Interviewer: The target is a Schistosoma PDZ domain-containing protein: MKESAESQYHRARLCHLKLWPNFSGYGFSLRTDSFKHEHKVENVEPLSPSESGGLLNEDIILMVNNKTVDRLSHTDVVKVIKERSDVELLVAQPKDLAYFRKFPDVISAAIKNPIRCETSEEVIYTF

The starting antibody Fv, numbered sequentially along each chain, is: VH: EVQLVQSGAEVKKPGASVKVSCKASGYGVGSRETHWVRQAPGQGLEWMGRINTYSGDTNYAQKFQGRVTMTRDTSISTAYMELSRLRSDDTAVYYCARNQLLYWGQGTLVTVSS VL: QSVLTQPPSVSEAPRQRVTISCSGSSSNIGASNVHWYQQLPGKAPKLLIYYNNKRLAGVSDRFSGSKSGTSASLAISGLQSEDEADYYCAAIDKSLNAWVFGGGTKLTVL

The two are predicted to dock like this:
């Protein structure tokens, strides 16, 4: 009961980012902590594909295009992110990730049933 | 942060044309679009159109079709708006703006008087 | 005759709360996000609220936005004299394929 109620509030997010013809890149920076093997989202630009796609500052990237990234270098993660005109980022805020690590049976459900969000087509249509 | 600096004020006669420039500088903004918005004295804001400064593609508000031309020079990070066959009701402050109207230039007063 | 309708003026006492309405249609506010601008006398417009309710960094939390159906609202609490300005709502109109603005609202702090 208590674990089920808390897991309802602690979910990963699957952000499907799409490039806009009128915007260079996705509009976020990547910071890698090689000691922790963590790749963190920083500097999400306002009114960018990243913000539109639900990406938040301090998000930890767990997967890029359904592949884990904890063993990849900064350069390798950037390369994978830039491979195509879209990318799916499975992310979690540090507080949610800490919760998942405390309860391993919850982490599988949170990863397999993330909150889905994606870059809006509104800007693409108009411009 | 992006800064947009526009050319100086202009005085024109009816029937002439005006070309306003907008130079972009700064870091951290991915947007490739420059919009033009005008404001007649004591009036509200009116969107005129936009240009993709990378591709050169344009989209104009229907009111200005046939009178407005938007161009850019990527080598100096500058966008231009030219309005032809000016009339007295074109007197306004003309603004450039970028990134879905997040960043604005200081405005350029264009006065059309006979 | 702006596409979006705002009251021409509103006024309220210091430290009080005011709301500014913005009325549109299914082709603009009903289909697109609403943005709010502050324009001080002699200055360019300044974005305050985007995507209906998101505050731009550096904008006081006294400002908030909301959207319901084809209407939107900007609320300003704890009014201060520096809040005196013109306020504009804006949205993309999908029928016109253009940005559209409200006519602006002059806020006076009594």
């Amino acid at each position: 009961m208590k674990e089920s109620a808390e897991s309802q509030y602690h979910r990963a997010r699957l952000c499907h980012l799409k490039l806009w013809p009128n915007f260079s890149g996705y509009g976020f920076s990547l910071r890698t902590d090689s000691f922790k093997h963590e790749h963190k989202v920083e500097n999400v630009e306002p009114l960018s594909p990243s913000e539109s796609g639900g990406l938040l500052n301090e998000d930890i990237i767990l997967m890029v295009n359904n592949k884990t990234v904890d063993r990849l270098s900064h350069t390798d993660v950037v390369k994978v992110i830039k491979e195509r005109s879209d990318v799916e980022l499975l992310v979690a805020q540090p507080k949610d990730l800490a919760y998942f690590r405390k309860f391993p049976d919850v982490i599988s459900a949170a990863i397999k049933n993330p909150i889905r969000c994606e870059t809006s087509e509104e800007v693409i249509y108009t411009f | 942060e992006v800064q947009l600096v526009q050319s100086g004020a202009e005085v024109k006669k009816p029937g002439a044309s005006v070309k306003v420039s907008c130079k972009a500088s700064g870091y951290g903004v991915g947007s490739r679009e420059t919009h033009w918005v005008r404001q007649a004295p004591g009036q509200g804001l009116e969107w005129m159109g936009r240009i993709n400064t990378y591709s050169g593609d344009t989209n104009y508000a229907q009111k200005f079709q046939g009178r407005v031309t938007m161009t850019r020079d990527t080598s100096i990070s500058t966008a231009y708006m030219e309005l032809s066959r000016l009339r007295s009701d074109d007197t306004a402050v003309y603004y450039c703006a970028r990134n879905q109207l997040l960043y604005w230039g200081q405005g350029t007063l264009v006065t059309v008087s006979s | 005759q702006s596409v979006l309708t705002q009251p021409p003026s509103v006024s309220e006492a210091p430290r009080q709360r005011v709301t500014i309405s913005c009325s549109g249609s299914s082709s603009n506010i009903g289909a697109s996000n609403v943005h709010w601008y502050q324009q001080l006398p002699g200055k360019a417009p300044k974005l305050l609220i985007y995507y209906n309710n998101k505050r731009l960094a550096g904008v006081s939390d006294r400002f908030s936005g909301s959207k319901s159906g084809t209407s939107a609202s900007l609320a300003i609490s704890g009014l201060q004299s520096e809040d005196e300005a013109d306020y504009y709502c804006a949205a993309i109109d999908k029928s016109l394929n253009a940005w559209v603005f409200g006519g602006g609202t002059k806020l006076t702090v009594l």

Designer: Every structure and binding effect discussed here is predicted, and none is measured.

Interviewer: Can VH G30→L and N99→D, with VL S32→N, be regarded as beneficial?

Designer: No, they are predicted to be highly detrimental. VH L30 keeps its backbone hydrogen bond to target S24 and adds packing against F23 and E45, while VL N32 settles against target E122. But VH D99 loses the hydrogen bond to target P46's backbone, plausibly because aspartate lacks asparagine's donor group. The starting design remains the baseline.

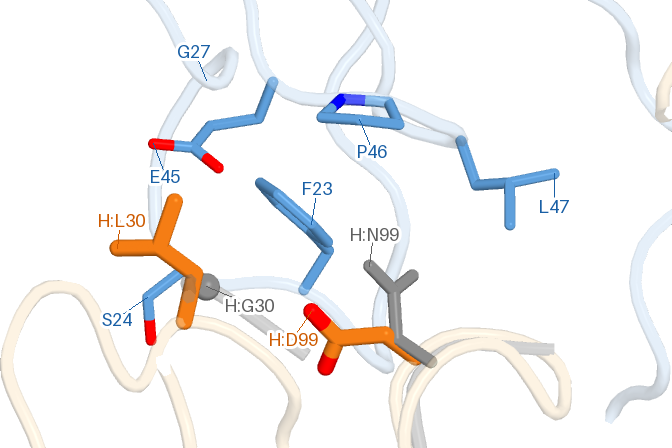
VH G30→L and N99→D near target F23, S24, E45 and P46, with old side chains gray, new ones orange and target residues blue. These views use one predicted model apiece and draw its polar contacts as dashes; only those that persist from model to model count as bonds in the text.

Interviewer: Would I regret ordering VH G28→T and L102→P with VL Y51→L?

Designer: Probably; predicted binding gets much worse, and no reliable complex emerges. In the baseline, VH L102 covers target P46 and L47, and VL Y51 also meets that leucine. Disrupting this hydrophobic patch could be responsible, though no substitution is isolated.

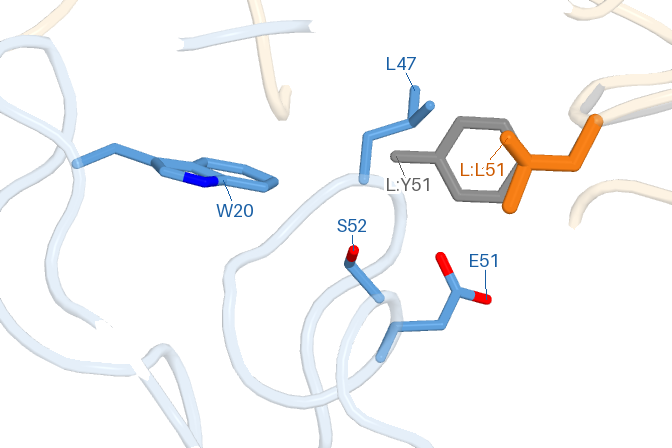
VL Y51→L overlaid on the baseline pose, near target W20, L47, E51 and S52.

Interviewer: Does VH H35→L with VL Y51→F and W99→L gain or lose affinity?

Designer: It loses predicted affinity. Both new leucines reach target Y125, VL F51 moves from target L47 to I124, and VH Q100 picks up I124 and Y125. These added contacts with the target's tail don't explain the decline.

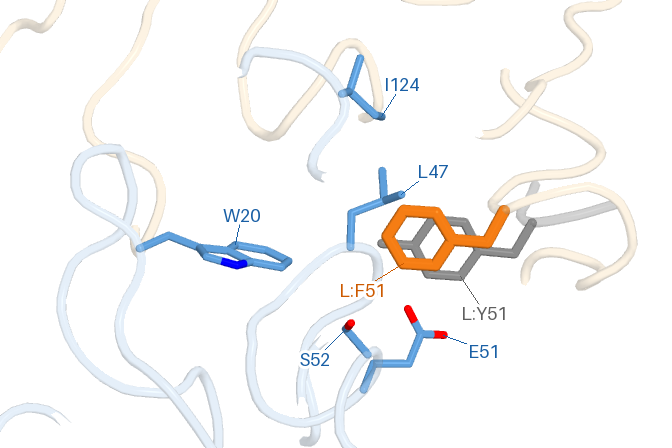
VL Y51→F with target L47, E51, S52 and I124.

Interviewer: What does VH E33→L do to affinity?

Designer: It lowers the computed affinity. Leucine still lies against target N22 and also reaches F127, but cannot make glutamate's hydrogen bond to N22. That bond seems worth more than the extra packing.

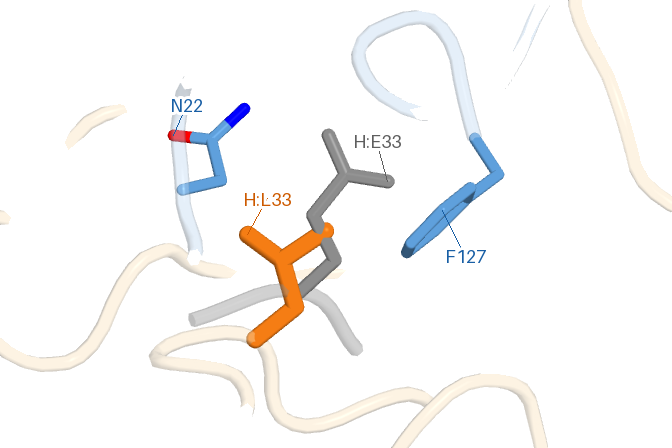
VH E33→L beside target N22 and F127.

Interviewer: Are VH R32→S and E33→P, with VL S32→N, beneficial?

Designer: No, they are modelled as strongly detrimental, leaving the binding mode uncertain. Baseline VH R32 and E33 both hydrogen-bond to target N22, with the arginine also lying along F23 and S24. Serine offers less surface, and proline may distort the loop.

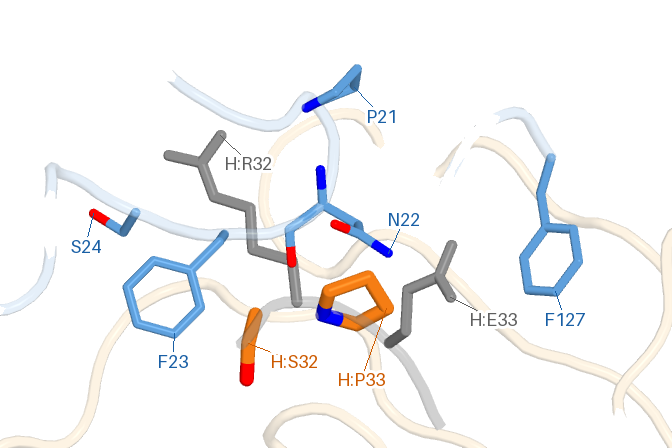
VH R32→S and E33→P near target N22, F23 and S24.

Interviewer: Would I regret VH G30→A with VL Y51→M and I92→V?

Designer: Not really; expected binding is about the same, so the baseline stays. VH A30 adds packing on target F23 and S24, VL M51 retains target L47, and VL V92 reaches target Y125. Meanwhile VH L102 leaves target L47, perhaps offsetting the gains.

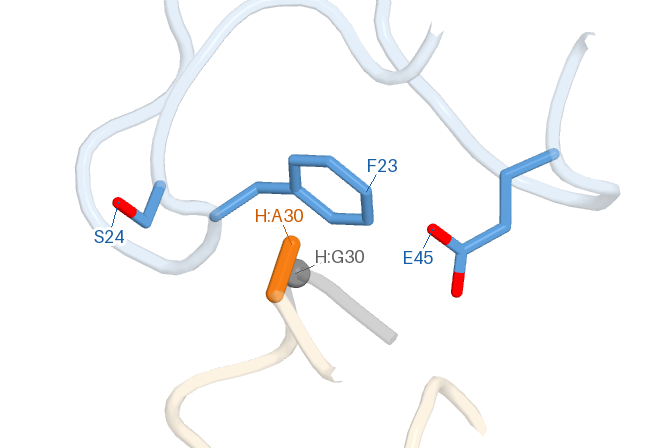
VH G30→A beside target F23, S24 and E45.

Interviewer: Is affinity gained or lost with VH Q100→H plus VL Y51→I and L56→V?

Designer: Lost, in the prediction. The histidine and isoleucine both stay on target L47, but the shorter VL V56 no longer reaches target P46. VH N99 also loses its bond to P46, and VH L102 its contact with target L47. VL Y50 picks up P46, apparently without compensating.

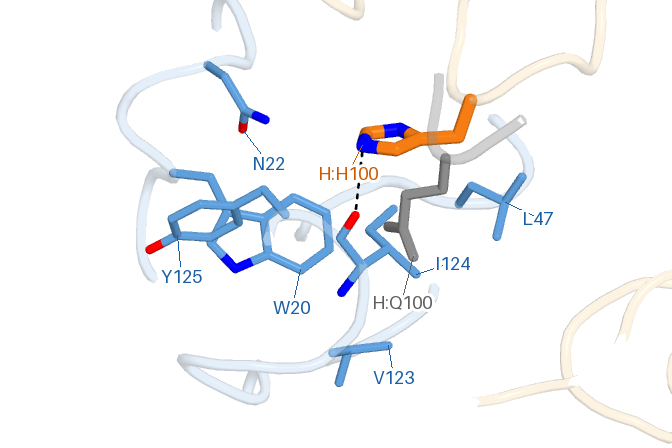
VH Q100→H among target W20, N22, L47 and I124.

Interviewer: How does VH V29→S affect affinity?

Designer: It raises predicted affinity and becomes the baseline. In CDR-H1, valine only grazes target E45, whereas serine hydrogen-bonds to it, and VH N99 gains a bond to E45 too. A small hydroxyl donor probably suits that carboxylate better than a hydrocarbon does.

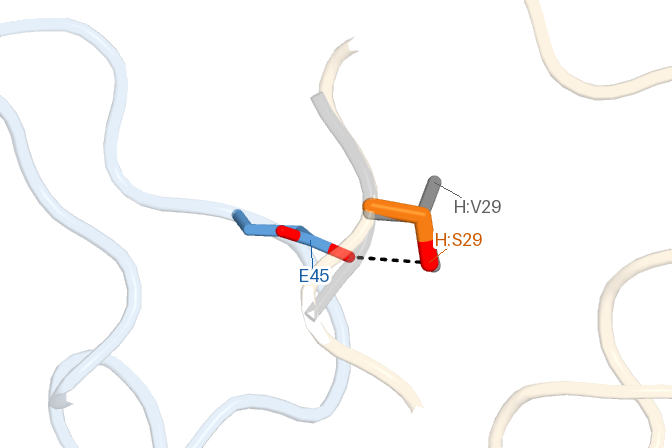
VH V29→S beside target E45.

Interviewer: Do VL Y50→W, Y51→A and L56→H help engage the target?

Designer: No, they are predicted to do considerable harm. VL W50 rests on target L47, E51 and S52 but lacks tyrosine's hydrogen bond to E51. VL A51 gives up target L47, and VL H56 merely brushes target P46. VH N99 also loses its bond to target E45, so the damage may be shared.

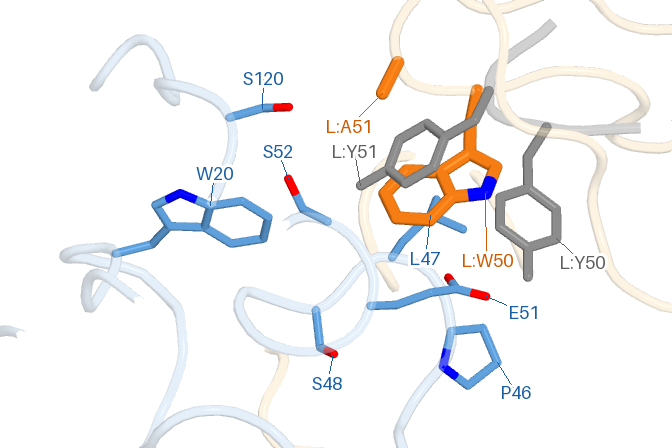
VL Y50→W and Y51→A near target L47, E51, S52 and S120.

Interviewer: Is VL Y50→D with L56→F and I92→L an order I'd regret?

Designer: Probably; modelled binding is far worse, with no dependable placement. Aspartate removes the ring covering target L47 and would put negative charge near target E51. That is a plausible cause, though the other substitutions may contribute.

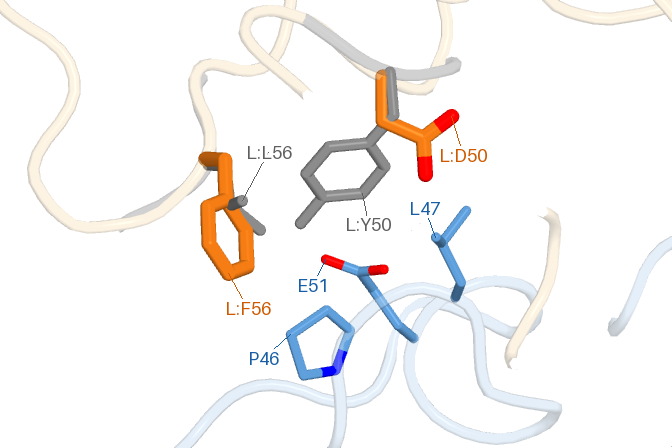
VL Y50→D and L56→F overlaid on the baseline pose, near target P46, L47 and E51.

Interviewer: Does VH G28→S gain or lose affinity?

Designer: Neither, by prediction. Glycine and serine alike make no lasting target contact at this CDR-H1 position, and the baseline keeps glycine.

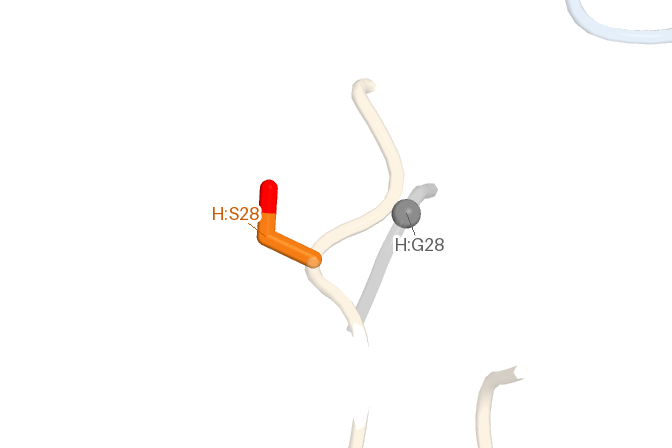
VH G28→S, with no target residue close enough to show.

Interviewer: What does VH S31→V do to affinity?

Designer: It lowers the expected affinity. Serine lightly touches target N22, F23 and E45; valine presses against F23. In turn, VH R32 loses F23, and VH G30 and N99 lose hydrogen bonds to E45. The branched side chain may push its neighbours out of position.

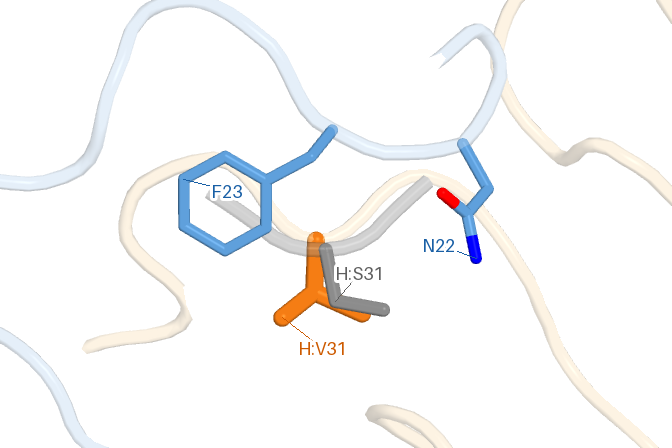
VH S31→V beside target N22 and F23.

Interviewer: Can VL Y50→L be considered beneficial?

Designer: No, it is predicted to be severely detrimental, and no trustworthy pose results. This framework tyrosine packs against target L47 and E51 and hydrogen-bonds to E51. Hydrophobicity alone appears insufficient to replace it.

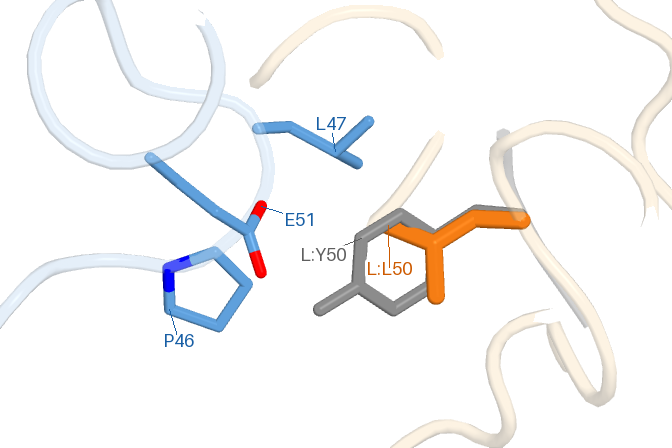
VL Y50→L superimposed on the baseline pose, near target P46, L47 and E51.

Interviewer: Would I regret ordering VL Y50→P?

Designer: Probably; computed binding falls sharply, again without a reliable complex. Proline offers neither an aromatic ring for target L47 nor a hydroxyl for E51, and may also strain the backbone.

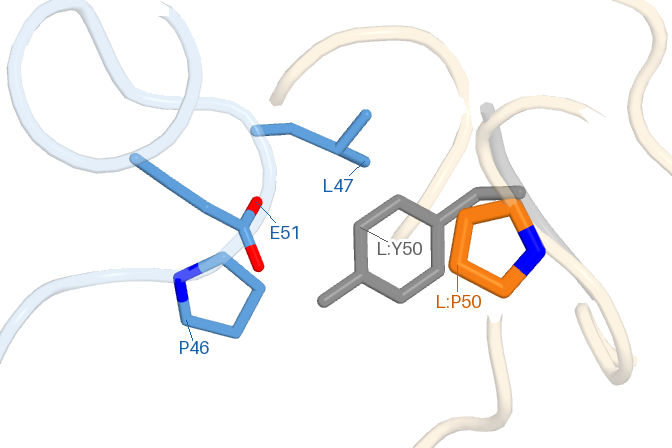
VL Y50→P superimposed on the baseline pose, near target P46, L47 and E51.

Interviewer: Does VH G30→S with VL Y51→F and I92→R gain or lose affinity?

Designer: It gains predicted affinity, and all three enter the baseline. VH S30 keeps glycine's backbone bonds, nestles against target F23 and S24, and adds a side-chain bond to E45, although VH S29 and N99 lose theirs. VL F51 extends from target L47 to E51 and S52. In CDR-L3, where isoleucine makes no steady contact, VL R92 meets target V123 and T126 and forms a salt bridge with E122. The credit can't be divided.

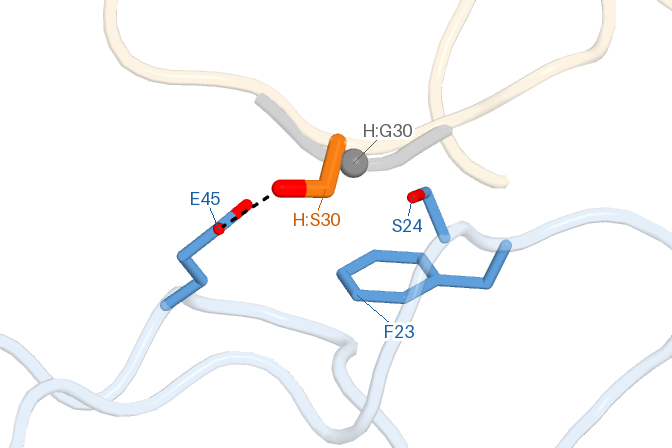
VH G30→S beside target F23, S24 and E45.

Interviewer: What do VH R32→L and Q100→E, with VL S32→N, do to affinity?

Designer: They raise modelled affinity and are carried forward together. VH L32 preserves the backbone bond to target N22 and the packing along N22, F23 and S24, suggesting arginine's charge is dispensable. VH E100 stays against target L47 but trades a bond to its backbone for one to N22. VL N32 sits more closely against target E122, though VL R92 loses its salt bridge.

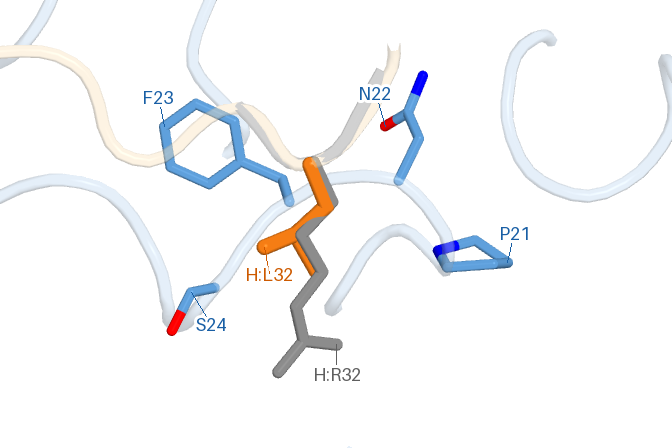
VH R32→L along target P21, N22, F23 and S24.

Interviewer: Is VH S29→Y with VL N32→K and R92→K beneficial?

Designer: No, it is predicted to be very detrimental, so the baseline stands. VH Y29, like the serine, only skims target E45. Both VL positions abandon target E122, bonding instead farther along the tail. VH S30 and L32 lose packing on target S24, and S30 its backbone bond to target E45, which may outweigh the new bonds.

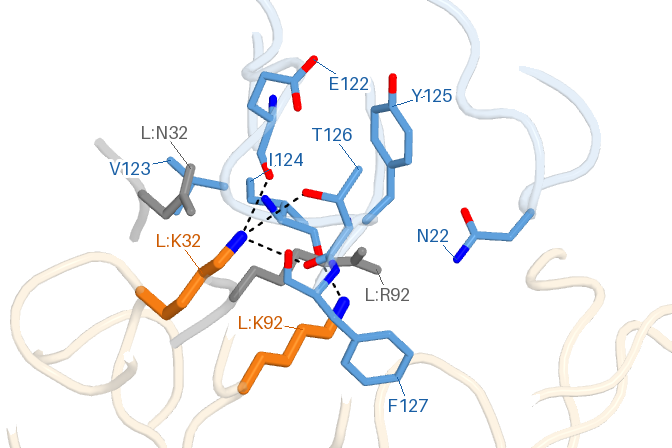
VL R92→K and N32→K near target E122, I124, T126 and F127.

Interviewer: Which design is best overall?

Designer: The one from round sixteen, predicted to bind far better than the start. It carries VH V29→S, G30→S, R32→L and Q100→E, with VL S32→N, Y51→F and I92→R: VH: EVQLVQSGAEVKKPGASVKVSCKASGYGSSSLETHWVRQAPGQGLEWMGRINTYSGDTNYAQKFQGRVTMTRDTSISTAYMELSRLRSDDTAVYYCARNELLYWGQGTLVTVSS VL: QSVLTQPPSVSEAPRQRVTISCSGSSSNIGANNVHWYQQLPGKAPKLLIYFNNKRLAGVSDRFSGSKSGTSASLAISGLQSEDEADYYCAARDKSLNAWVFGGGTKLTVL

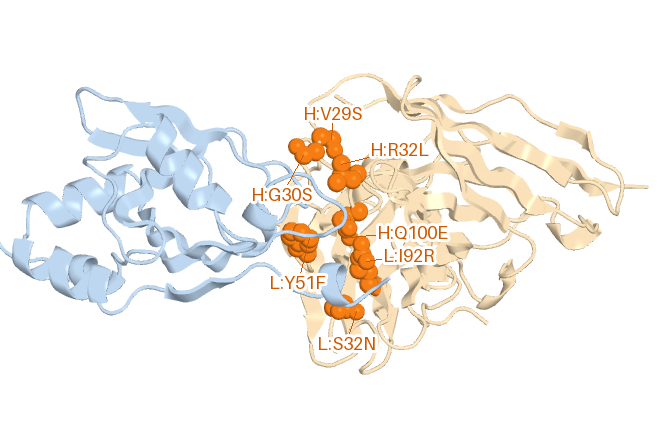
The final complex, with target pale blue, binder pale orange and side chains that differ from the start as orange spheres.

Interviewer: What does this target want from a binder?

Designer: Around target N22, F23, S24 and E45, the predictions favor small serines at VH 29 to 31, a side chain that packs at VH 32, and hydrogen-bonding glutamates at VH 33 and 100. Around target P46, L47 and E51, they favor hydrophobic cover from VH L102 and VL F51, and especially the ring and hydroxyl of VL Y50. Along the tail, from target E122 to F127, they favor polar VL N32 and long VL R92. Of the retained substitutions, only VH V29→S is supported on its own.

They argue against replacing VL Y50, swapping VH S31 or E33 for a hydrophobic residue, and probably placing proline at contact positions. Extra packing tends not to pay when it costs established hydrogen bonds.